Biochemist: The target is a DUF4265 domain-containing protein from Corallococcus, possibly a single domain of it: MVMSGRRKVFFHLEQDEDGYPPVGTESLWCTPVGGGLFVLDNIPFFFRGATLGDSIEVEEEDGRLWYRATRRESGNSLLRLIVYDRMSLVGVVGELKRLGCSTEFDAAHRVVAVNVPGGVSLGEVRRYVAGAMTAGLVDCEEPILRQEWARSPGEGKS

The starting design is a 63-residue minibinder: MRLTIESEEALEYLRELKRKNPEKYGEVKFNGNQVEVSSVELLLDIIDRLAEAGLPGNRLRID

Predicted starting complex, target first:
């Protein structure tokens, strides 16, 4: 069912020689914001070219809206976790939320997509994740990092 | 603890699980697209059932 005002936008995925990601397209809910632009309302599980809160251009083809280009980047960063220890899932998600992140979970592929808002310390999030990786609980990719560390303190504003 | 489920198909699957096995899932409460449980183990079991069902586009939030 289409949510009020939101549209599904489809994203072609760049699969590597091993067939990863295991799907050729991903669809995400996006909100139209005028001028032919849409804002992402989901955290991508696999797409690497845009994330939650970004403004994008789309192209309609055969009744579907397809991602064309990112027009404006949000301040959000995107991490992806594979949770190896099933019993740790709730704790990992809970700590990320306490740090100020939001998450979405794909049960079929066991991927936790993590949104790190611009006002949340990416450094603190990365330290937590590194500890969880060392403990063997998760693995992590960082598809989109939009915070400068100590060299760009202005990026820490909300 | 709450699980927010975007897929109506997944919600219906879970409602059927509760109907078929009230001894195990009777405490599960539905409020719109949210599913409430009282234990981590039951939450993880529901997630396992959703993964096994293989429902496409099943996006979850754990709250």
């Amino acid at each position: 069912m289409v949510m009020s005002g939101r549209r599904k936008v489809f994203f072609h995925l760049e699969q590597d020689e091993d067939g990863y990601p295991p799907v050729g397209t991903e669809s995400l809910w996006c909100t139209p914001v005028g001028g032919g632009l849409f804002v992402l309302d989901n955290i991508p599980f696999f797409f690497r070219g845009a994330t939650l809160g970004d403004s994008i251009e789309v192209e309609e083809e055969d009744g579907r809206l397809w991602y064309r280009a990112t027009r404006r980047e949000s301040g959000n960063s995107l991490l992806r976790l594979i949770v190896y220890d099933r019993m740790s899932l709730v704790g990992v998600v809970g700590e990320l939320k306490r740090l100020g992140c939001s998450t979405e979970f794909d049960a079929a592929h066991r991927v936790v997509a993590v949104n790190v808002p611009g006002g949340v310390s990416l450094g603190e999030v990365r330290r937590y994740v590194a500890g969880a990786m060392t403990a063997g609980l998760v693995d992590c990719e960082e598809p989109i990092l939009r915070q400068e560390w100590a060299r760009s303190p202005g990026e820490g504003k909300s | 603890m709450r699980l927010t489920i975007e897929s109506e198909e997944a919600l219906e699957y879970l409602r059927e699980l509760k109907r078929k096995n009230p001894e195990k899932y009777g405490e599960v409460k539905f409020n719109g697209n949210q599913v409430e449980v009282s234990s981590v183990e039951l939450l993880l079991d529901i997630i396992d059932r959703l993964a096994e069902a293989g429902l496409p586009g099943n996006r979850l939030r754990i709250d």

What is the site like?

Structural biologist: Every structure and binding outcome here is a computational prediction, with no assay behind it. The target offers a hydrophobic helical patch, including M87, L89, V90 and V93, beside a strand bearing E104 and F105. The binder's second helix rests L44 on that patch, while its D48 forms salt bridges with target R86 and R110. Its fourth strand pairs with the target's strand through L60, and its R59 reaches target E26 and E104.

Biochemist: The first trial combines A10N in the binder's first helix with L50I in its second. What happens?

Structural biologist: The pair is predicted to improve binding, and this becomes the current lead. Position 10 has no stable target contact either way, while I50, unlike leucine, grazes target A107. Binder N58 gains a backbone hydrogen bond with target A107 and packing against A108, and binder L60 now meets A107 too. The binder may settle more closely against this loop, but neither edit can be credited alone.

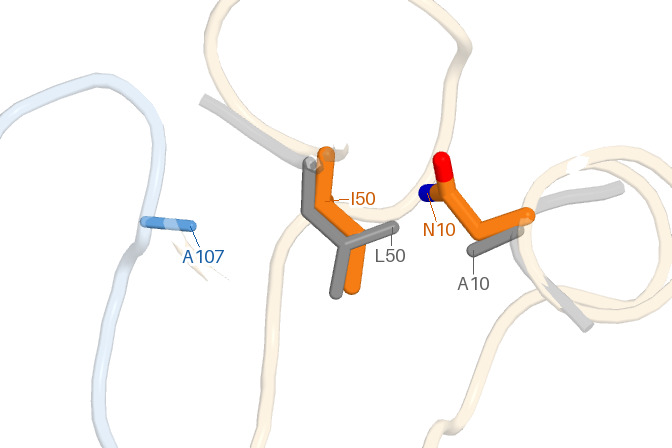
L50I and A10N with target A107, showing old side chains in gray, new ones in orange and target residues in blue. Throughout, dashed lines are the polar contacts of just the one model drawn; the text goes by what most predictions agree on, which may be fewer bonds.

Biochemist: What about L60A, in the fourth strand?

Structural biologist: Computed binding goes down. Alanine keeps the backbone hydrogen bond with target F105 but loses leucine's packing against F105 and A107. Strand pairing apparently works best with a side chain long enough to cover the neighboring surface.

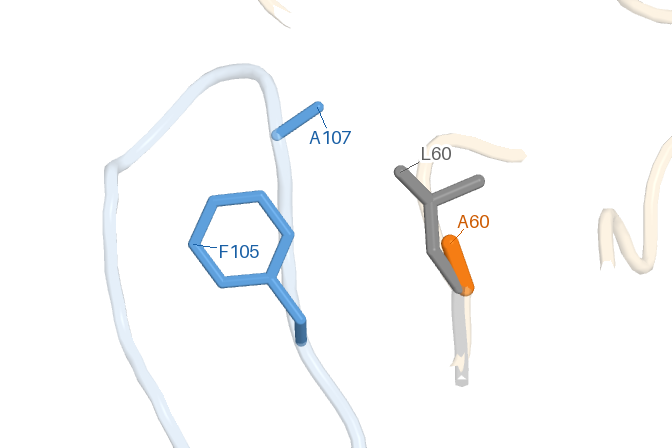
L60A beside target F105 and A107.

Biochemist: And V40D with I50M, both in the second helix?

Structural biologist: That ranks worse than the current lead. Aspartate presses against target V90, which valine only brushes, and putting a charge against a hydrophobic group may be costly. Methionine also loses isoleucine's light touch on target A107, and binder L60 loses its packing there. Either edit could be responsible.

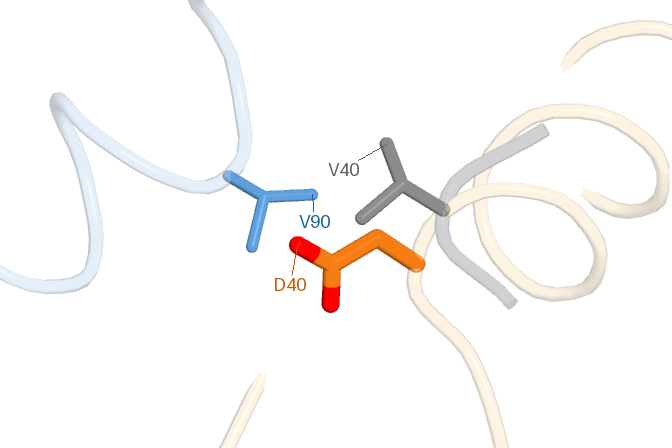
V40D beside target V90.

Biochemist: How does L44K, in the same helix, fare?

Structural biologist: It is predicted to be severely damaging. In the current lead, leucine nestles against target R86, M87 and L89, with a backbone hydrogen bond to R86. Lysine loses that bond and the L89 contact, and the salt bridge from binder D63 to target K97 disappears. I infer that a charged side chain suits this hydrophobic patch poorly.

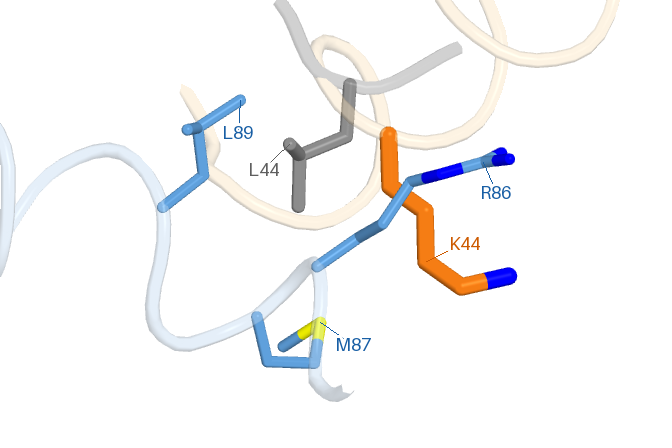
L44K with target R86, M87 and L89.

Biochemist: What does R59N do in the fourth strand?

Structural biologist: It is predicted to impair binding. Arginine forms salt bridges with target E26 and E104, hydrogen-bonds to the target's I43 backbone, and lies against its N42, F45 and E104. Short, neutral asparagine retains only the F45 contact, and binder L60 loses its packing on target F105. New contacts with target M87 and V90 elsewhere apparently cannot compensate.

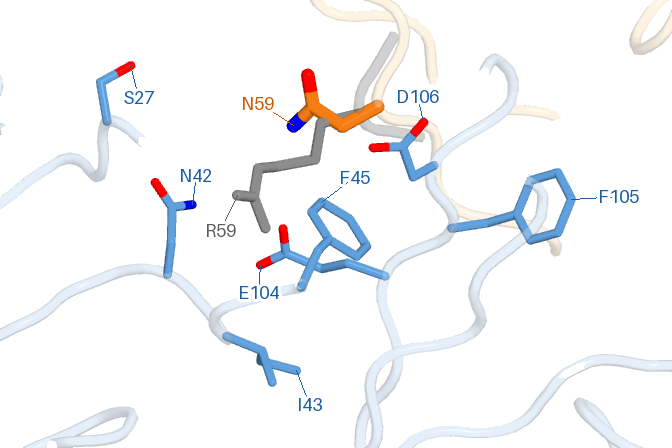
R59N with target residues including N42, I43, F45 and E104.

Biochemist: Suppose L44F and L60S come together?

Structural biologist: The design ranks far worse. It has no reliably modelled position on the target, so there are no new contacts to interpret. Phenylalanine might crowd the helical patch, and small, polar serine might leave target F105 uncovered, but their effects cannot be separated.

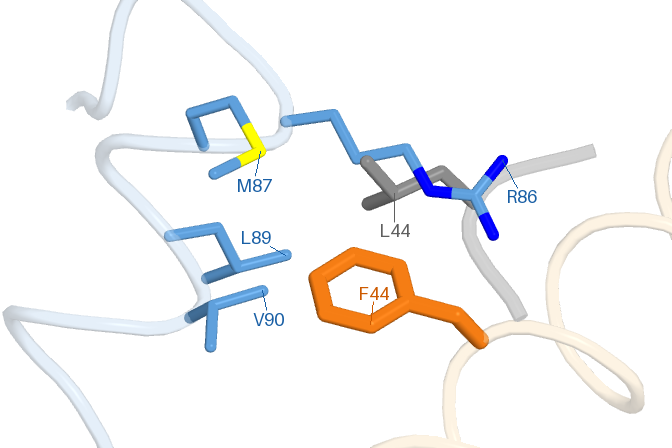
L44F with target R86, M87, L89 and V90.

Biochemist: What about E6V, in a binder loop?

Structural biologist: Computed binding is essentially unchanged, so the current lead stays. Glutamate's hydrogen bond to target W29 disappears, and valine finds no lasting partner. Meanwhile, binder M1 and V40 gain packing on the helical patch. Either the bond contributes little or those gains offset it.

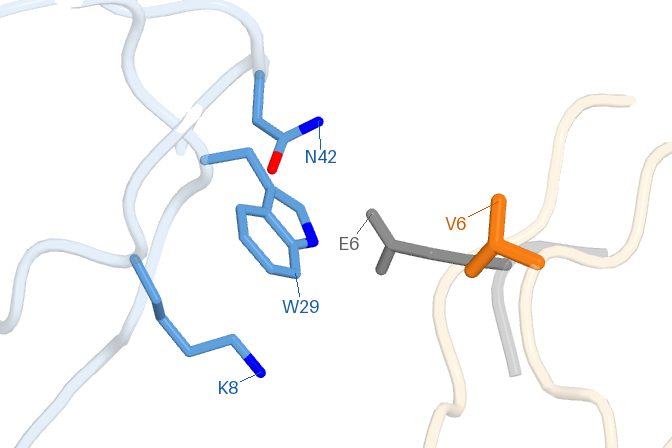
E6V with target K8, W29 and N42.

Biochemist: And L44V together with R59K?

Structural biologist: Computed binding drops sharply. Valine remains hydrophobic but loses target L89 and the backbone bond to R86. Lysine remains positive, touching target F45 and hydrogen-bonding to the target's S27 backbone, yet forms neither of arginine's salt bridges. Preserving chemical class seems insufficient when reach and shape change, though each edit's share is unknown.

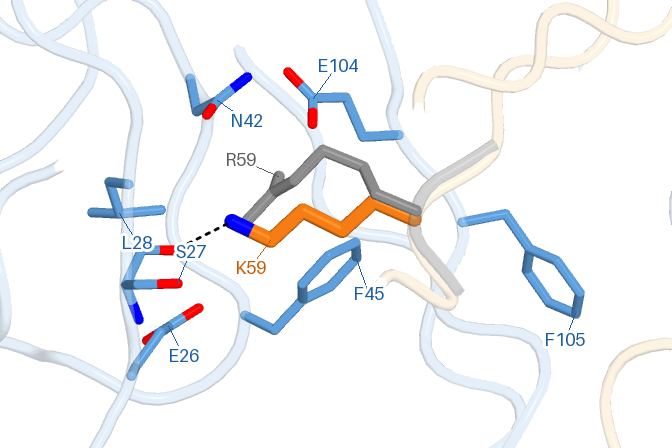
R59K with target residues including E26, S27, F45 and E104.

Biochemist: How about E6D with L60M?

Structural biologist: The pair is predicted to be tolerated, ranking about level with the current lead, and is not carried forward. The shorter aspartate loses the hydrogen bond to target W29. Methionine gives up target A107 but preserves both backbone pairing and packing with F105, suggesting that a flexible hydrophobic chain can stand in for leucine.

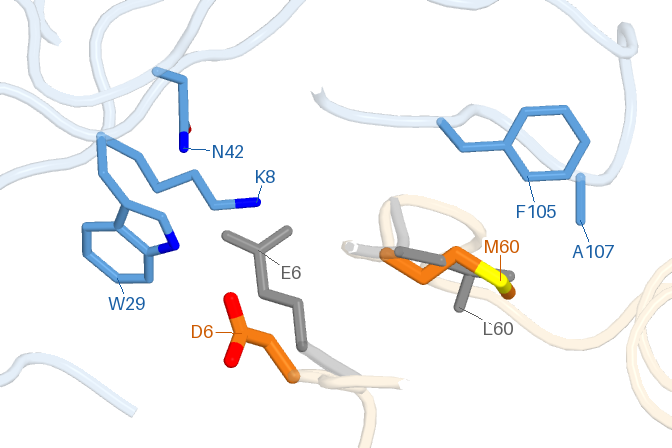
L60M and E6D with target K8, W29, N42, F105 and A107.

Biochemist: What happens with R61V, in the fourth strand?

Structural biologist: It ranks better and joins A10N and L50I in the current lead. Arginine only skims target T103 and E104. Valine skims those and target K97, while binder V40 gains packing against target V90. These small changes do not clearly explain the result. Valine's preference for strands may help, as might removing a positive charge near K97.

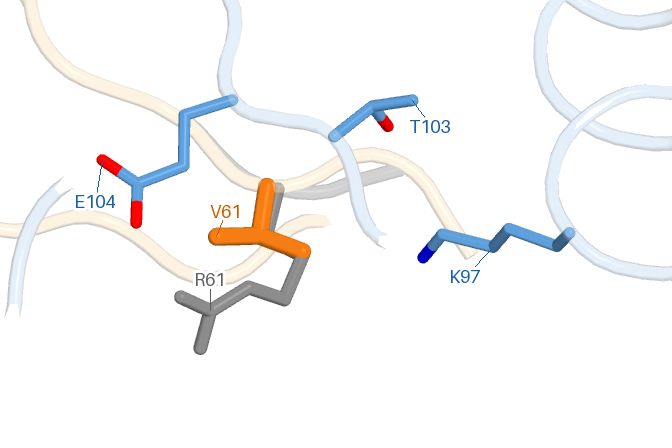
R61V with target K97, T103 and E104.

Biochemist: And R59E, along the same strand?

Structural biologist: It is predicted to impair binding greatly. Glutamate keeps contact with target F45 and finds a salt bridge with target K8, but loses those with E26 and E104, along with the hydrogen bond to the target's I43 backbone. A negative charge is probably unwelcome near those acidic residues.

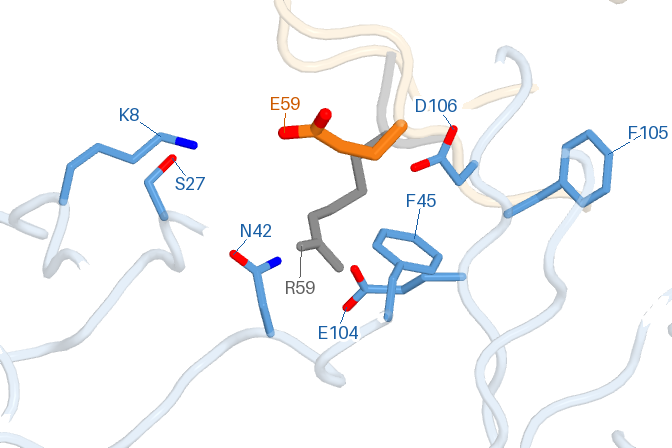
R59E with target residues including K8, F45 and E104.

Biochemist: What about G57N and N58T, in the loop before that strand?

Structural biologist: Computed binding goes up, and both edits enter the current lead. N57 lightly touches target K8, where glycine has no stable contact. T58 keeps asparagine's backbone bond with target A107 and its packing against A108. It adds hydrogen bonds to target D106 and the backbones of A107 and A108, plus packing on A107. Elsewhere, binder I50 settles against A107 as L60 leaves it. Threonine's hydroxyl and methyl groups plausibly suit this target loop, although the trial does not isolate that edit.

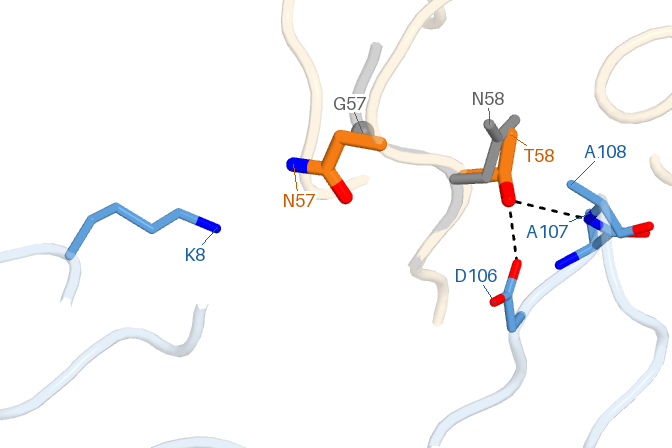
N58T and G57N with target K8, D106, A107 and A108.

Biochemist: How does R59G with L60P compare?

Structural biologist: It ranks far worse, and no dependable bound arrangement emerges. Glycine has no side chain to replace arginine's salt bridges, and proline lacks the backbone amide hydrogen used in strand pairing. Both tend to destabilize strands, so the pairing with target F105 may be disrupted.

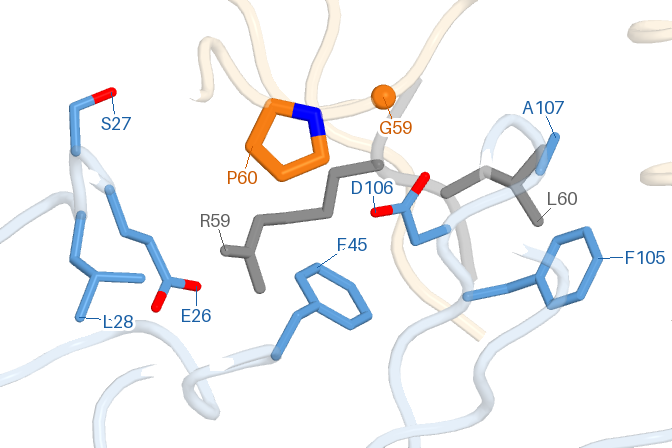
R59G and L60P with target residues including E26, F45 and F105.

Biochemist: What does I62W do, near the binder's end?

Structural biologist: It is predicted to be damaging. Like isoleucine, tryptophan contacts target L89, V93 and F105, and it adds a backbone hydrogen bond to target K97. However, binder L60 loses its packing against target F105, and binder I50 against target A107. The bulky ring may fit at its neighbors' expense.

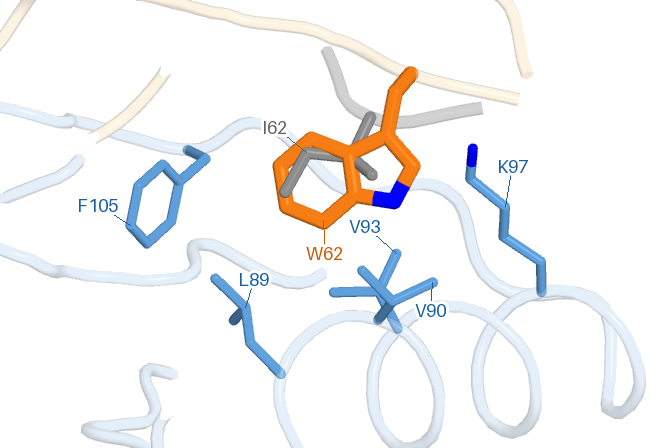
I62W with target L89, V90, V93, K97 and F105.

Biochemist: And K18A, in the first helix, with L60Y?

Structural biologist: Computed binding falls steeply. Position 18 has no persistent target contact before or after. Tyrosine keeps the backbone bond with target F105 but packs against A107 instead, and binder I62 loses target V93. An oversized ring at position 60 is a plausible cause, though an effect of K18A on the binder's fold cannot be excluded.

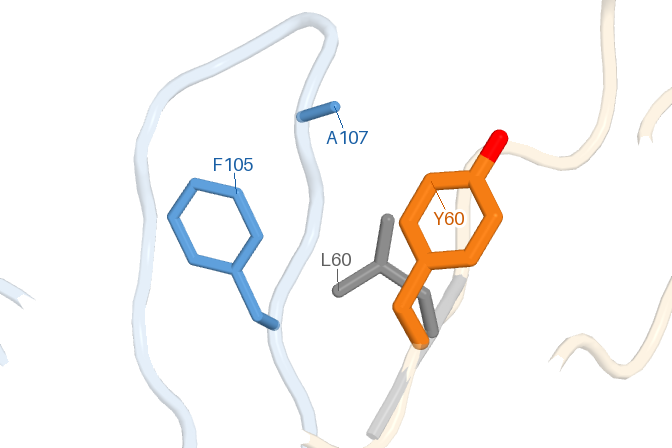
L60Y beside target F105 and A107.

Biochemist: What about E6H with R59I?

Structural biologist: That ranks worse. In the current lead, E6 forms a salt bridge with target K8 and hydrogen bonds with target W29 and N42, none of which histidine keeps. Isoleucine rests against target F45 and D106 but cannot reproduce arginine's polar interactions. Losses at either position could matter.

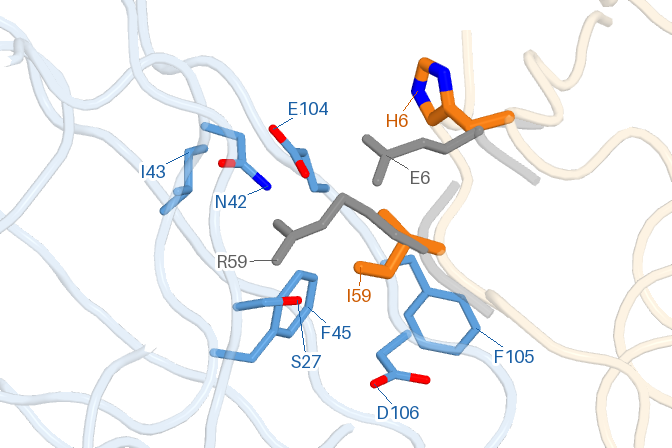
R59I and E6H with target residues including N42, F45, E104 and D106.

Biochemist: Which design is best overall?

Structural biologist: The one carrying A10N, L50I, G57N, N58T and R61V. It ranks far better than the starting design, and its interface is predicted with confidence.

Its sequence is: MRLTIESEENLEYLRELKRKNPEKYGEVKFNGNQVEVSSVELLLDIIDRIAEAGLPNTRLVID

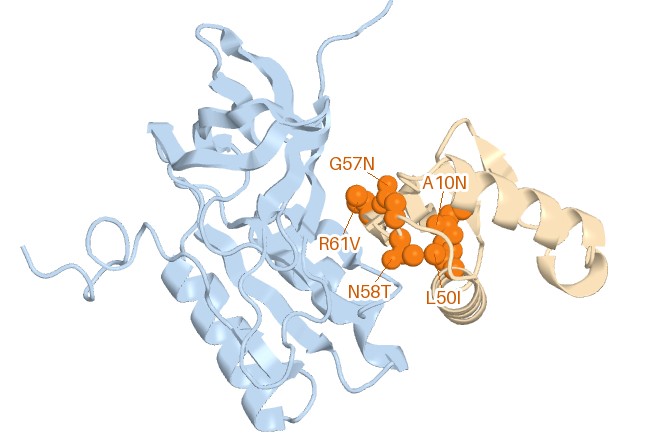
The whole final complex, with the target in pale blue, the binder in pale orange and side chains that differ from the start as orange spheres.

Biochemist: So what does this target want from a binder?

Structural biologist: The predictions favor a helix covering the hydrophobic patch and a strand paired with target F105. On the binder, they favor leucine at 44, reaching target L89, and arginine at 59, spanning target E26 and E104. Position 60 suits a medium-sized hydrophobic chain, leucine or methionine, and 62 suits isoleucine over tryptophan. Valine is preferred to arginine at 61. I50 and T58 fit against the target loop around A107, though each is favored only as part of a pair of edits.

Binder I47 and A51 supply further packing, and D48 and D63 supply salt bridges, but no trial tests them. Binder position 6 appears more forgiving, at least before the edits at 57 and 58. The predictions argue against lysine at 44, replacing arginine at 59, especially with an acid, and shrinking the side chain at 60. Combined edits also caution against resizing 44, placing an aromatic ring at 60, or putting glycine and proline in the pairing strand.